# Side-chain recognition between a minibinder and a bacterial phosphatase

The target is a protein-serine/threonine phosphatase from Bacillota, possibly a single domain of a larger protein. Its site combines an aspartate-rich pocket, neighboring glycine-rich loops and a largely hydrophobic patch along a helix. The 66-residue minibinder meets these features with its strands and loops.

Target sequence: MIVAALTDIGNVREKNEDYYYASEEKDLPLFIVADGMGGHNGGEVASKSAVEAIVDYFKKNYFKLQDKEISSIEGFIEKSIKYANKVVYSQACSECELTGMGTTLTLLFFAKNRFFVGHIGDSRAYLIRDNHIKQITEDHSFVEELVKMGKITHEEARVHPQKNIITRALGVDEDVKVDIFHDTVMPEDILLLCTDGLTNLVTDQQILDEFTKNEDINTSCVNLVNLAKANGGYDNITLIAVKEVTS

Starting binder sequence: RRRRRRPPLYLKDPDDPDVRLVLVVVVFEDDDGGDLTVRLIYVFFDANGDLVREKEQVIDFPDRAR

Co-folded model of the target and the binder:
């Protein structure tokens, strides 16, 4: 598998409140993006603490898991994210400067010839396969609820004035509901994790075109960041692309 | 006419440096004609957890079948 990861502060923000993890360990293919929120460094603390808590949880506990059936891996991912929620929530409660901090979290893990995705918020995971792009995750956002009610389209949601209202975040409450997705991975699949600094300014078709025209996924990631910045760069921009090669 | 509340939502990236958290209380009001009215109540808090301000916005979504 080939991995490209990139984070950029963007053109406008004074801090990068995104955080990511891209494993260099072949026996632990774990990838995470987080988009932190909360004033006065709360966003930076929340995103970093969440990601580090999950990585620590995986490194300490994954190889002790008695069975690695699909449902057991799903449960493990859910527990790791709920653990990170407790860590961030406790930090926010113990320090008044961190009151209200939270983060999105989108996790990708490979096991059993499958990809698994754990998700809270409006960061995204995409599958790129056979010259087609599909969003794996569903945004936990007010505008996505409006789409599901049939009141606006996905295209209208992307430019909606209330697009920044999210329905779930990690670390803001004692408990959190986690979405889990999984499917079979195939050779030449590209799994993309990204924060909304990319997707607010770059369409799904533009993402697909970039990965289609370049065999080097590192070049594709740099080009996508540059495109988001050329289109305004209003937010922090983070992405991880993982290309599956033949076994 | 039906009113529904959900747990508070979160506004990402408030543009006021004195604001640390914005909660959004959402009330959905459905009517028999398929129209939806959404009431958004933004509640702004500072670093001390003190209320800074409130703002209300009402958005109407008429039935798109016409």
């Amino acid at each position: 598998m080939i991995v490209a990861a990139l984070t950029d502060i963007g053109n406008v923000r004074e801090k990068n409140e995104d955080y990511y993890y891209a494993s260099e360990e072949k026996d632990l293919p774990l990838f995470i993006v987080a988009d932190g929120m909360g004033g006065h460094n709360g966003g930076e603390v929340a995103s970093k603490s969440a990601v580090e808590a999950i990585v620590d949880y995986f490194k300490k506990n994954y190889f002790k898991l008695q069975d690695k059936e699909i449902s057991s891996i799903e449960g493990f991912i859910e527990k790791s994210i709920k653990y990170a929620n407790k860590v961030v929530y406790s930090q926010a409660c113990s320090e008044c400067e961190l009151t209200g901090m939270g983060t999105t979290l989108t996790l990708l893990f490979f096991a059993k010839n499958r990809f698994f995705v754990g998700h809270i918020g409006d960061s995204r995971a995409y599958l790129i396969r056979d010259n087609h792009i599909k969003q794996i995750t569903e945004d936990h956002s007010f505008v996505e609820e409006l789409v599901k009610m049939g009141k606006i389209t996905h295209e209208e949601a992307r430019v909606h004035p209330q697009k920044n209202i999210i329905t779930r975040a990690l670390g803001v409450d004692e408990d959190v509901k986690v979405d889990i997705f999984h499917d079979t991975v195939m050779p030449e699949d590209i799994l993309l994790l990204c924060t909304d600094g990319l997707t607010n300014l770059v369409t799904d078709q533009q993402i697909l075109d970039e990965f289609t025209k370049n065999e080097d996924i590192n070049t594709s990631c740099v080009n996508l960041v540059n495109l988001a910045k050329a289109n305004g760069g209003y937010d922090n921009i983070t992405l991880i692309a993982v290309k599956e090669v033949t076994s | 006419r039906r009113r529904r509340r959900r747990p508070p939502l979160y506004l990402k990236d408030p543009d006021d440096p004195d604001v640390r958290l914005v909660l959004v209380v959402v009330v959905f009001e459905d009517d028999d004609g398929g129209d939806l009215t959404v009431r958004l109540i933004y509640v702004f808090f500072d670093a001390n957890g003190d209320l800074v301000r409130e703002k209300e916005q009402v958005i109407d979504f008429p039935d798109r079948a016409r």

Nothing here has been assayed: all structures and effects on binding are model predictions. Each design makes one or more replacements in the running best, initially the starting binder, and is compared with it.

## 1. F61Y

F61Y is computed to be neutral. Binder F61 rests against target L146 and K151. Tyrosine keeps these contacts, reaches target I152 and hydrogen-bonds to target H160. The additions bring no clear predicted gain, and F61 stays.

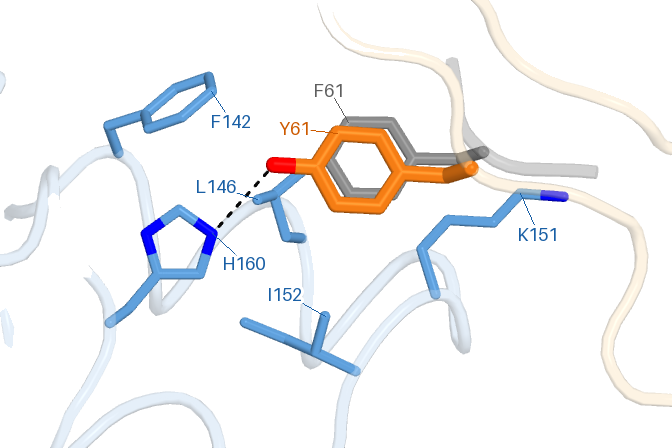
F61Y near target L146, K151, I152 and H160, with the old side chain gray, the new one orange and target residues blue. Each close-up shows one of several predicted models, with close polar atoms joined by dashes; a bond that most other predictions lack is treated as absent in the text.

## 2. D13T+R20M+L40N

D13T+R20M+L40N is computed to be strongly unfavorable, and the binder cannot be placed reliably. In the running best, D13 forms a salt bridge with target R13, R20 hydrogen-bonds to target H40 and the E97 backbone, and L40 lies against target F142 and Q162. Losing polar interactions, or making a hydrophobic contact polar, could each contribute.

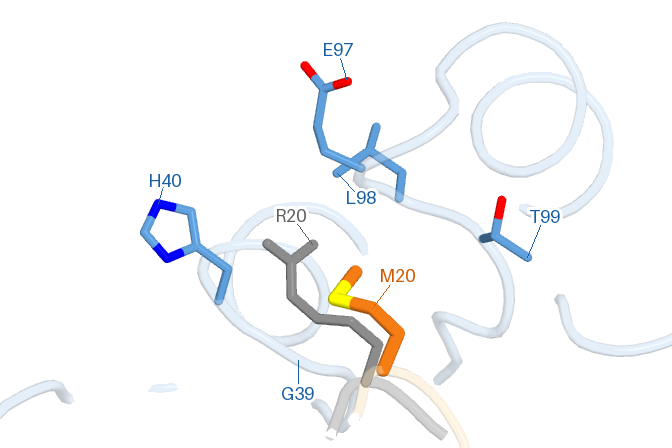
R20M beside target G39, H40 and E97.

## 3. K12L+L40V+A47G

This combination is computed to be strongly unfavorable. Binder K12 forms salt bridges with target D35, D122 and D196, whereas leucine contacts only target N164. Binder V40 keeps target F142 but loses Q162, and position 47 remains marginal.

Binder R6 also loses its salt bridge to target E145, and binder Y10 takes over L9's contacts with target F142 and I165, suggesting that the strand slips. Removing the charge from the acidic pocket is a plausible cause, though it is not tested alone.

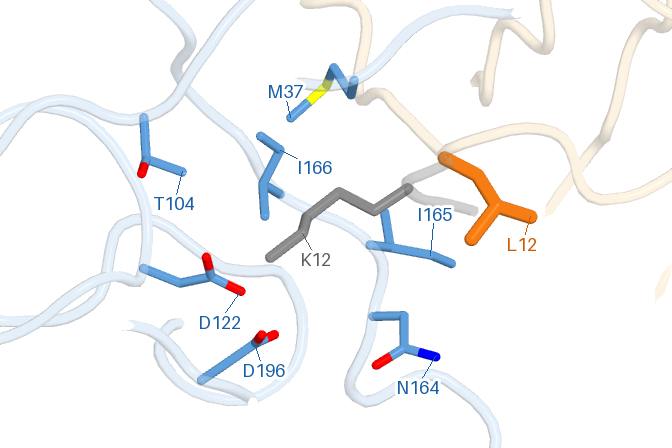
K12L among target M37, D122, N164, I166 and D196.

## 4. L40W+Y42F+R64Y

Together, these replacements are computed to be highly unfavorable, leaving no dependable model of the complex. Beforehand, binder L40 touches target F142 and Q162, Y42 touches target I165, and R64 has no steady partner. Tryptophan may crowd the interface, but its effect cannot be separated from the others.

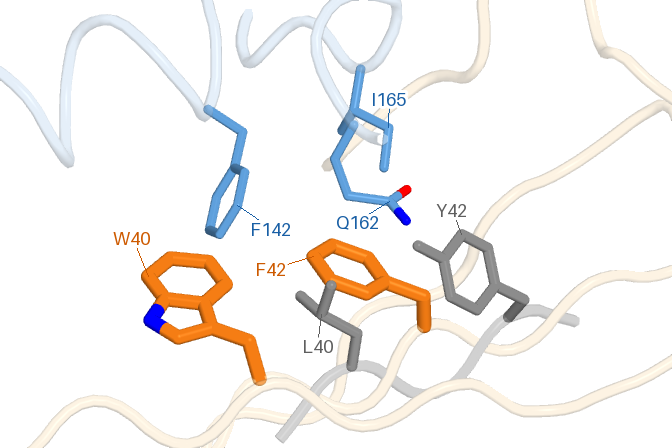
L40W+Y42F near target F142, Q162 and I165.

## 5. D13Y

D13Y is computed to make little difference. Binder D13 pairs with target R13 but sits near the like charge of target D235. Tyrosine lies against target R13, N164 and D235 and hydrogen-bonds to D35, D196 and D235. New contacts and reduced repulsion may simply offset the lost salt bridge. The starting binder remains the running best.

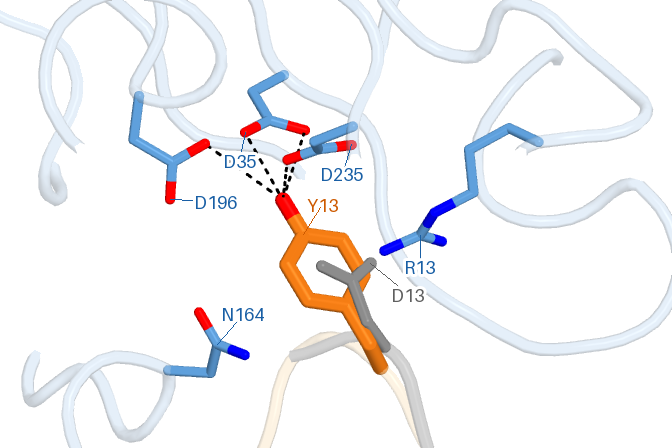
D13Y with target R13, D35, N164, D196 and D235.

## 6. Y10R

Y10R is computed to be favorable and gives a new running best. Both residues contact target M37 and V172 and make a backbone hydrogen bond with target I166. Arginine gives up tyrosine's packing against I166 and its hydrogen bond to target D173, and bonds instead to the backbone of target G100. Meanwhile, binder V26 gains contact with target F142 as L9 loses it.

Arginine probably suits this position because its long stem maintains nonpolar contact while its tip donates a hydrogen bond to a loop carbonyl.

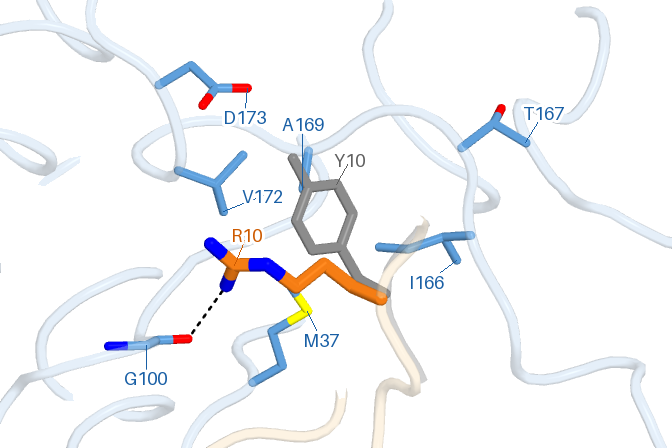
Y10R among target M37, G100, I166, V172 and D173.

## 7. L9M+L21F+Y42F

Added to Y10R, this set is computed to be favorable, and all of it is carried forward. Binder M9 keeps target I165 and T167 and regains F142. Binder F21 extends from target G100 to T99, and binder F42 adds target Q162 to its contact with I165. Elsewhere, binder R10 settles against target G100, and binder I59 against target F142.

Broader nonpolar coverage is the likely benefit, although no single replacement can be credited. Y42F also appears in design 4, which shows that a poor combination need not rule out each of its members.

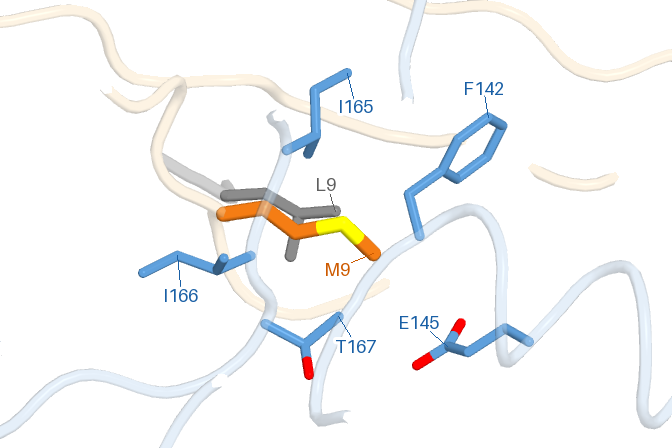
L9M beside target F142, I165 and T167.

## 8. D13R

The computed effect of D13R is neutral, so D13 is retained. The new arginine forms salt bridges with target D35, D196 and D235, but lies close to the target's own R13. Aspartate has the opposite problem, pairing with that target arginine while sitting near target E17 and D235. In such mixed surroundings, either charge seems to bring both attraction and repulsion.

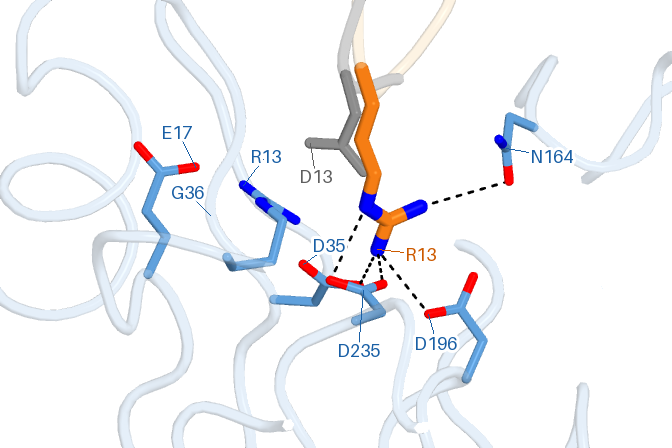
Binder D13R among target R13, E17, D35, D196 and D235.

## 9. P14F+V26A+D30E

This design is computed to be about level with the running best and is not adopted. Unlike proline, binder F14 lies against target G38 and G39. However, binder A26 only grazes target F142, which valine contacts well, and position 30 has no steady partner either way. Binder R6 and D13 gain contacts while R10 and K12 lose some, so gains and losses may cancel.

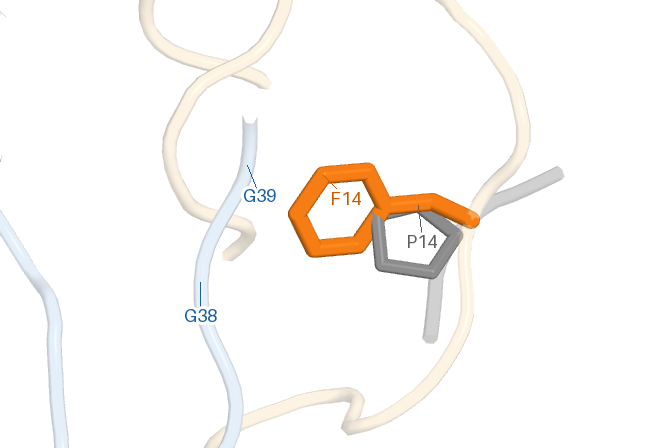
P14F next to target G38 and G39.

## 10. R6Q+K12P+V24L

R6Q+K12P+V24L is computed to be strongly unfavorable, with no reliable bound arrangement. It removes the charges that pair binder R6 with target E145 and binder K12 with the acidic pocket, and enlarges the side chain facing target I165. Proline also restricts the backbone and lacks an amide hydrogen, which could disturb the backbone bond between K12 and target N164. Any of these changes may contribute.

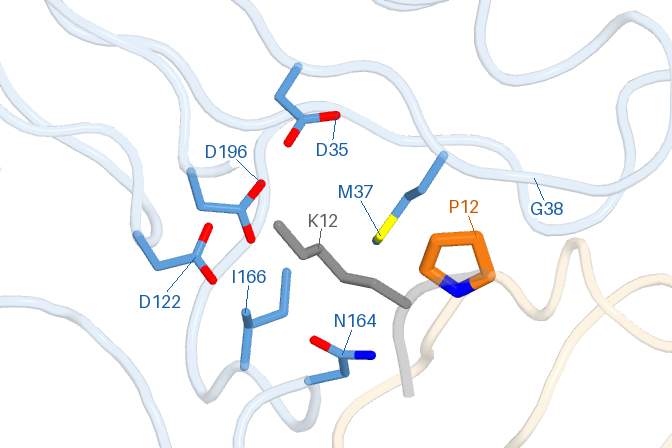
K12P, laid onto the earlier design's pose, near target D35, D122, N164 and D196.

## 11. A47K

A47K is computed to be neutral and is not kept. Binder A47 only brushes target C96 and T99. With lysine, a backbone hydrogen bond to T99 appears, while binder R10 loses its packing against target G100. This peripheral position appears to offer little leverage.

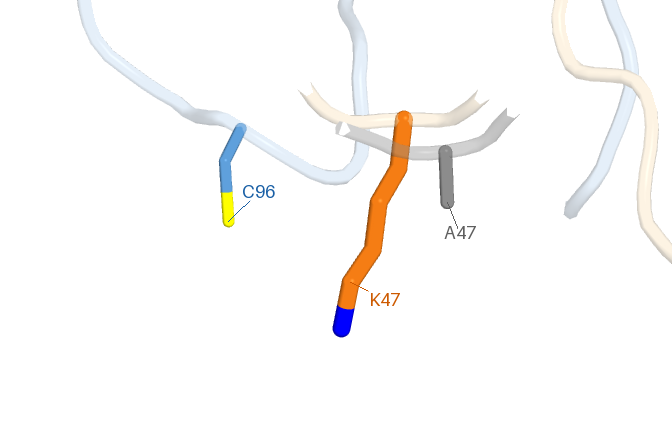
A47K near target C96.

## 12. R20H+V24Y+G34Y

These replacements are computed to be very unfavorable, and the binder's placement becomes uncertain. In the running best, R20 hydrogen-bonds to the backbone of target G39, C96 and E97, V24 meets target I165, and G34 skims target K151. Histidine may be too short to reproduce arginine's network, and either tyrosine may be too bulky, but there is no trustworthy structure to decide.

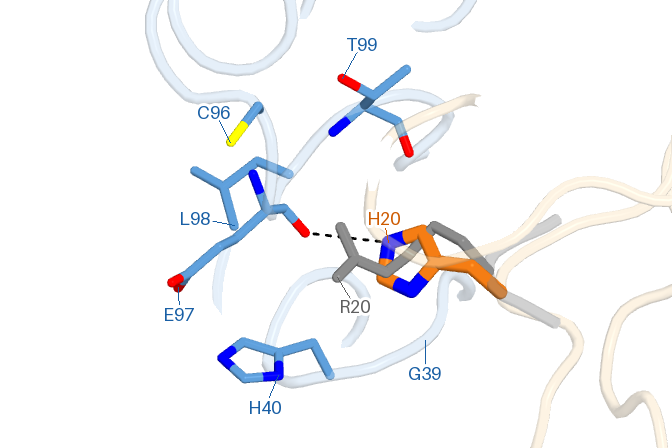
R20H beside target G39, H40, C96 and E97.

## 13. R64E

R64E is computed to leave binding essentially unchanged, and R64 stays. Neither side chain contacts the target steadily, which probably explains why charge reversal is tolerated. Binder A47 gains a backbone hydrogen bond to target T99, with no evident link to the replacement.

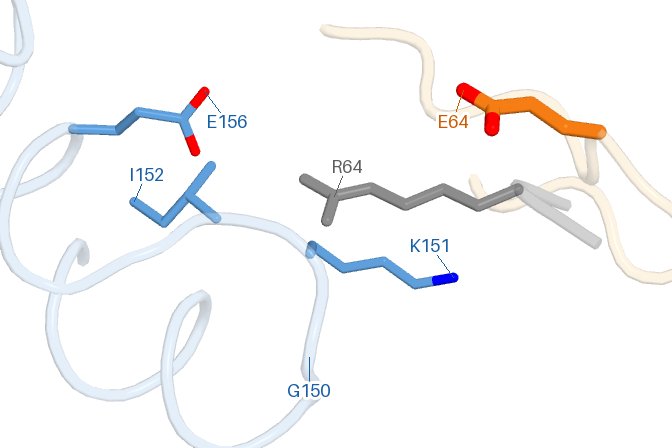
R64E with target K151, I152 and E156.

## 14. R10Q+K12R+F28L

This set is computed to be strongly unfavorable. Binder Q10 keeps the backbone bond to target I166 but loses M37, G100 and V172. Binder L28 scarcely reaches target M149, against which phenylalanine rests, and binder V26 loses target F142. Binder R12, by contrast, reproduces lysine's contacts, including the salt bridges. The losses point toward positions 10 and 28, although a cost from K12R cannot be excluded.

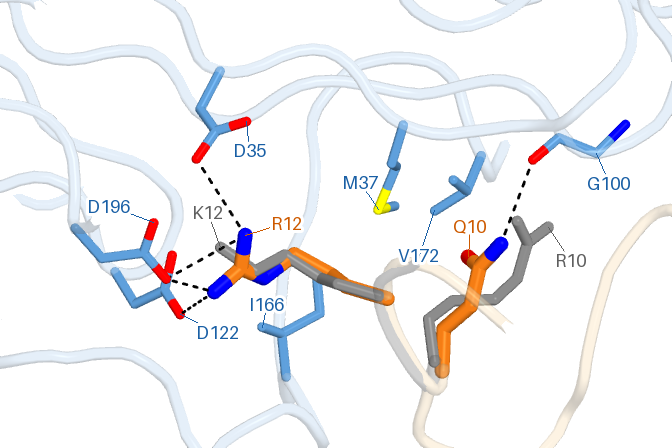
R10Q+K12R among target D35, M37, G100, D122, V172 and D196.

## 15. F61Y

On the present running best, F61Y is again computed to be neutral. Binder F61 already contacts target L146, K151 and I152, so tyrosine adds only the hydrogen bond to target H160. Binder R10 and I59 lose packing against target G100 and F142, respectively. The hydroxyl may merely exchange a bond to water for one to the target, and F61 is retained.

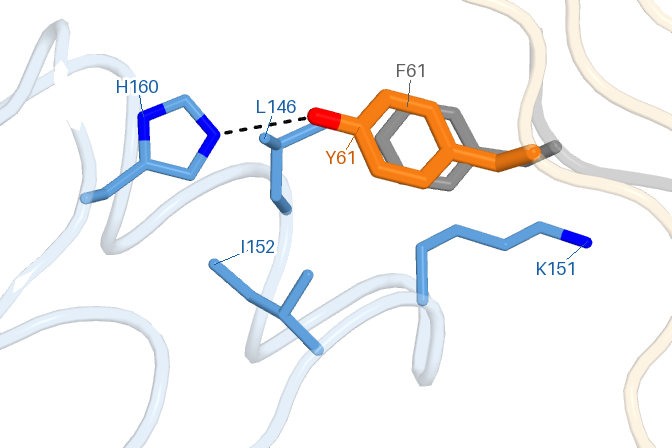
F61Y beside target L146, K151, I152 and H160.

## 16. R10Q+L40P+R64Q

R10Q+L40P+R64Q is computed to be highly unfavorable and yields no credible complex. Glutamine may again forfeit R10's contacts with target M37, G100 and V172. Proline could distort the binder strand that presents L40 to target F142. R64Q is a less likely cause, since R64 has no steady partner and tolerates glutamate.

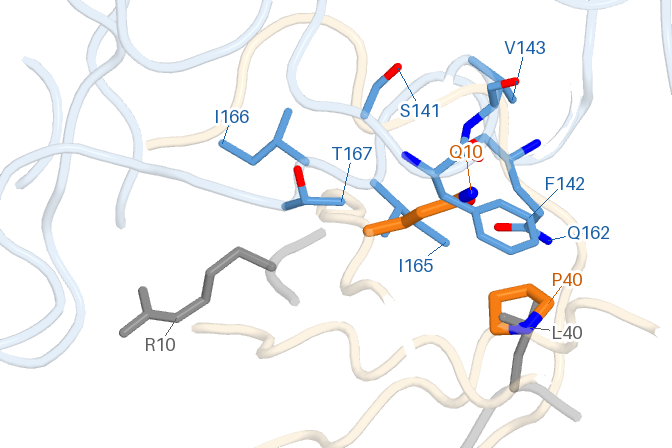
R10Q+L40P, laid onto the earlier design's pose, near target F142, Q162, I165 and I166.

## 17. R6Q+F28R+F42L

The computed outcome of this combination is strongly unfavorable. Binder Q6 loses the salt bridge to target E145, and binder L42 lacks phenylalanine's contacts with target Q162 and I165. Binder R28 still touches target M149, but brings a charge to a nonpolar neighbor. Binder R10 and V26 also lose packing against target G100 and F142, respectively. The cost may be spread across several positions.

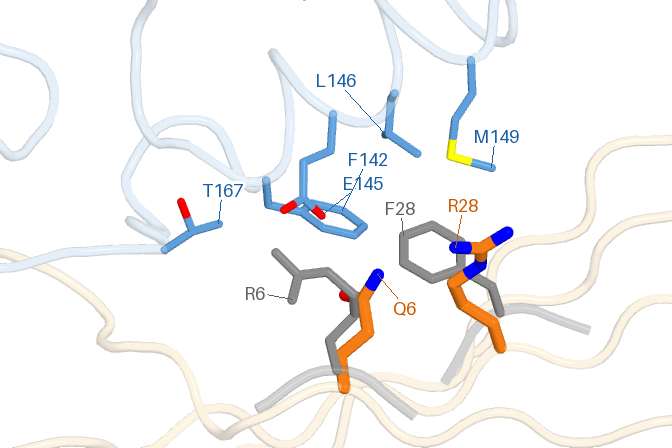
R6Q+F28R near target F142, E145, L146 and M149.

## The resulting binder

The overall best is design 7, which carries L9M+Y10R+L21F+Y42F. It is computed to be far more favorable than the starting binder, and its interface is predicted with confidence.

Final binder sequence: RRRRRRPPMRLKDPDDPDVRFVLVVVVFEDDDGGDLTVRLIFVFFDANGDLVREKEQVIDFPDRAR

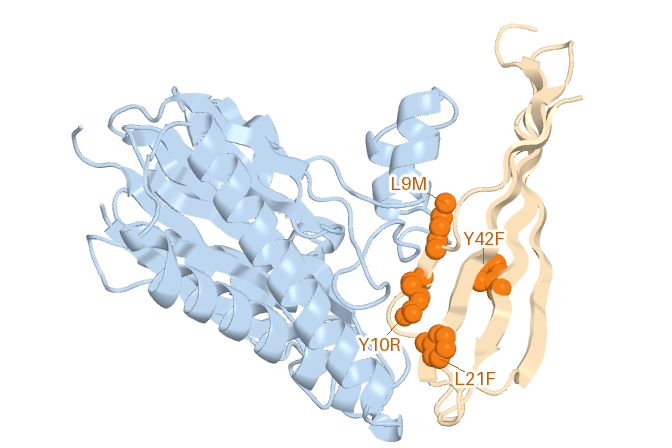
The whole final complex, with the target pale blue, the binder pale orange and side chains that differ from the start as orange spheres.

## What this target wants from a binder

The predictions favor long, positively charged side chains facing the target's pocket and loops. Binder K12 pairs with target D35, D122 and D196, while binder R10 and R20 hydrogen-bond to the target backbone. Arginine at position 10 is the only improvement isolated by a single replacement. Backbone bonds from binder positions 10 and 12 to target I166 and N164 align this segment, and binder R6 pairs with target E145.

They also favor a broad hydrophobic face over target F142, L146, M149 and I165. The binder supplies M9, aliphatic side chains at 24, 26, 36, 38, 40 and 59, and aromatic rings at 28, 42 and 61. Separately, its F21 covers target T99 and G100.

The predictions argue against removing the binder's charges at 6, 10, 12 or 20, putting proline at 12 or 40, otherwise replacing L40, enlarging V24, or losing the rings at 28 and 42, although these cautions all come from combined replacements. The single replacements at binder positions 13, 47, 61 and 64 change little, even when they add hydrogen bonds or salt bridges, so extra polar contacts do not by themselves ensure better predicted binding.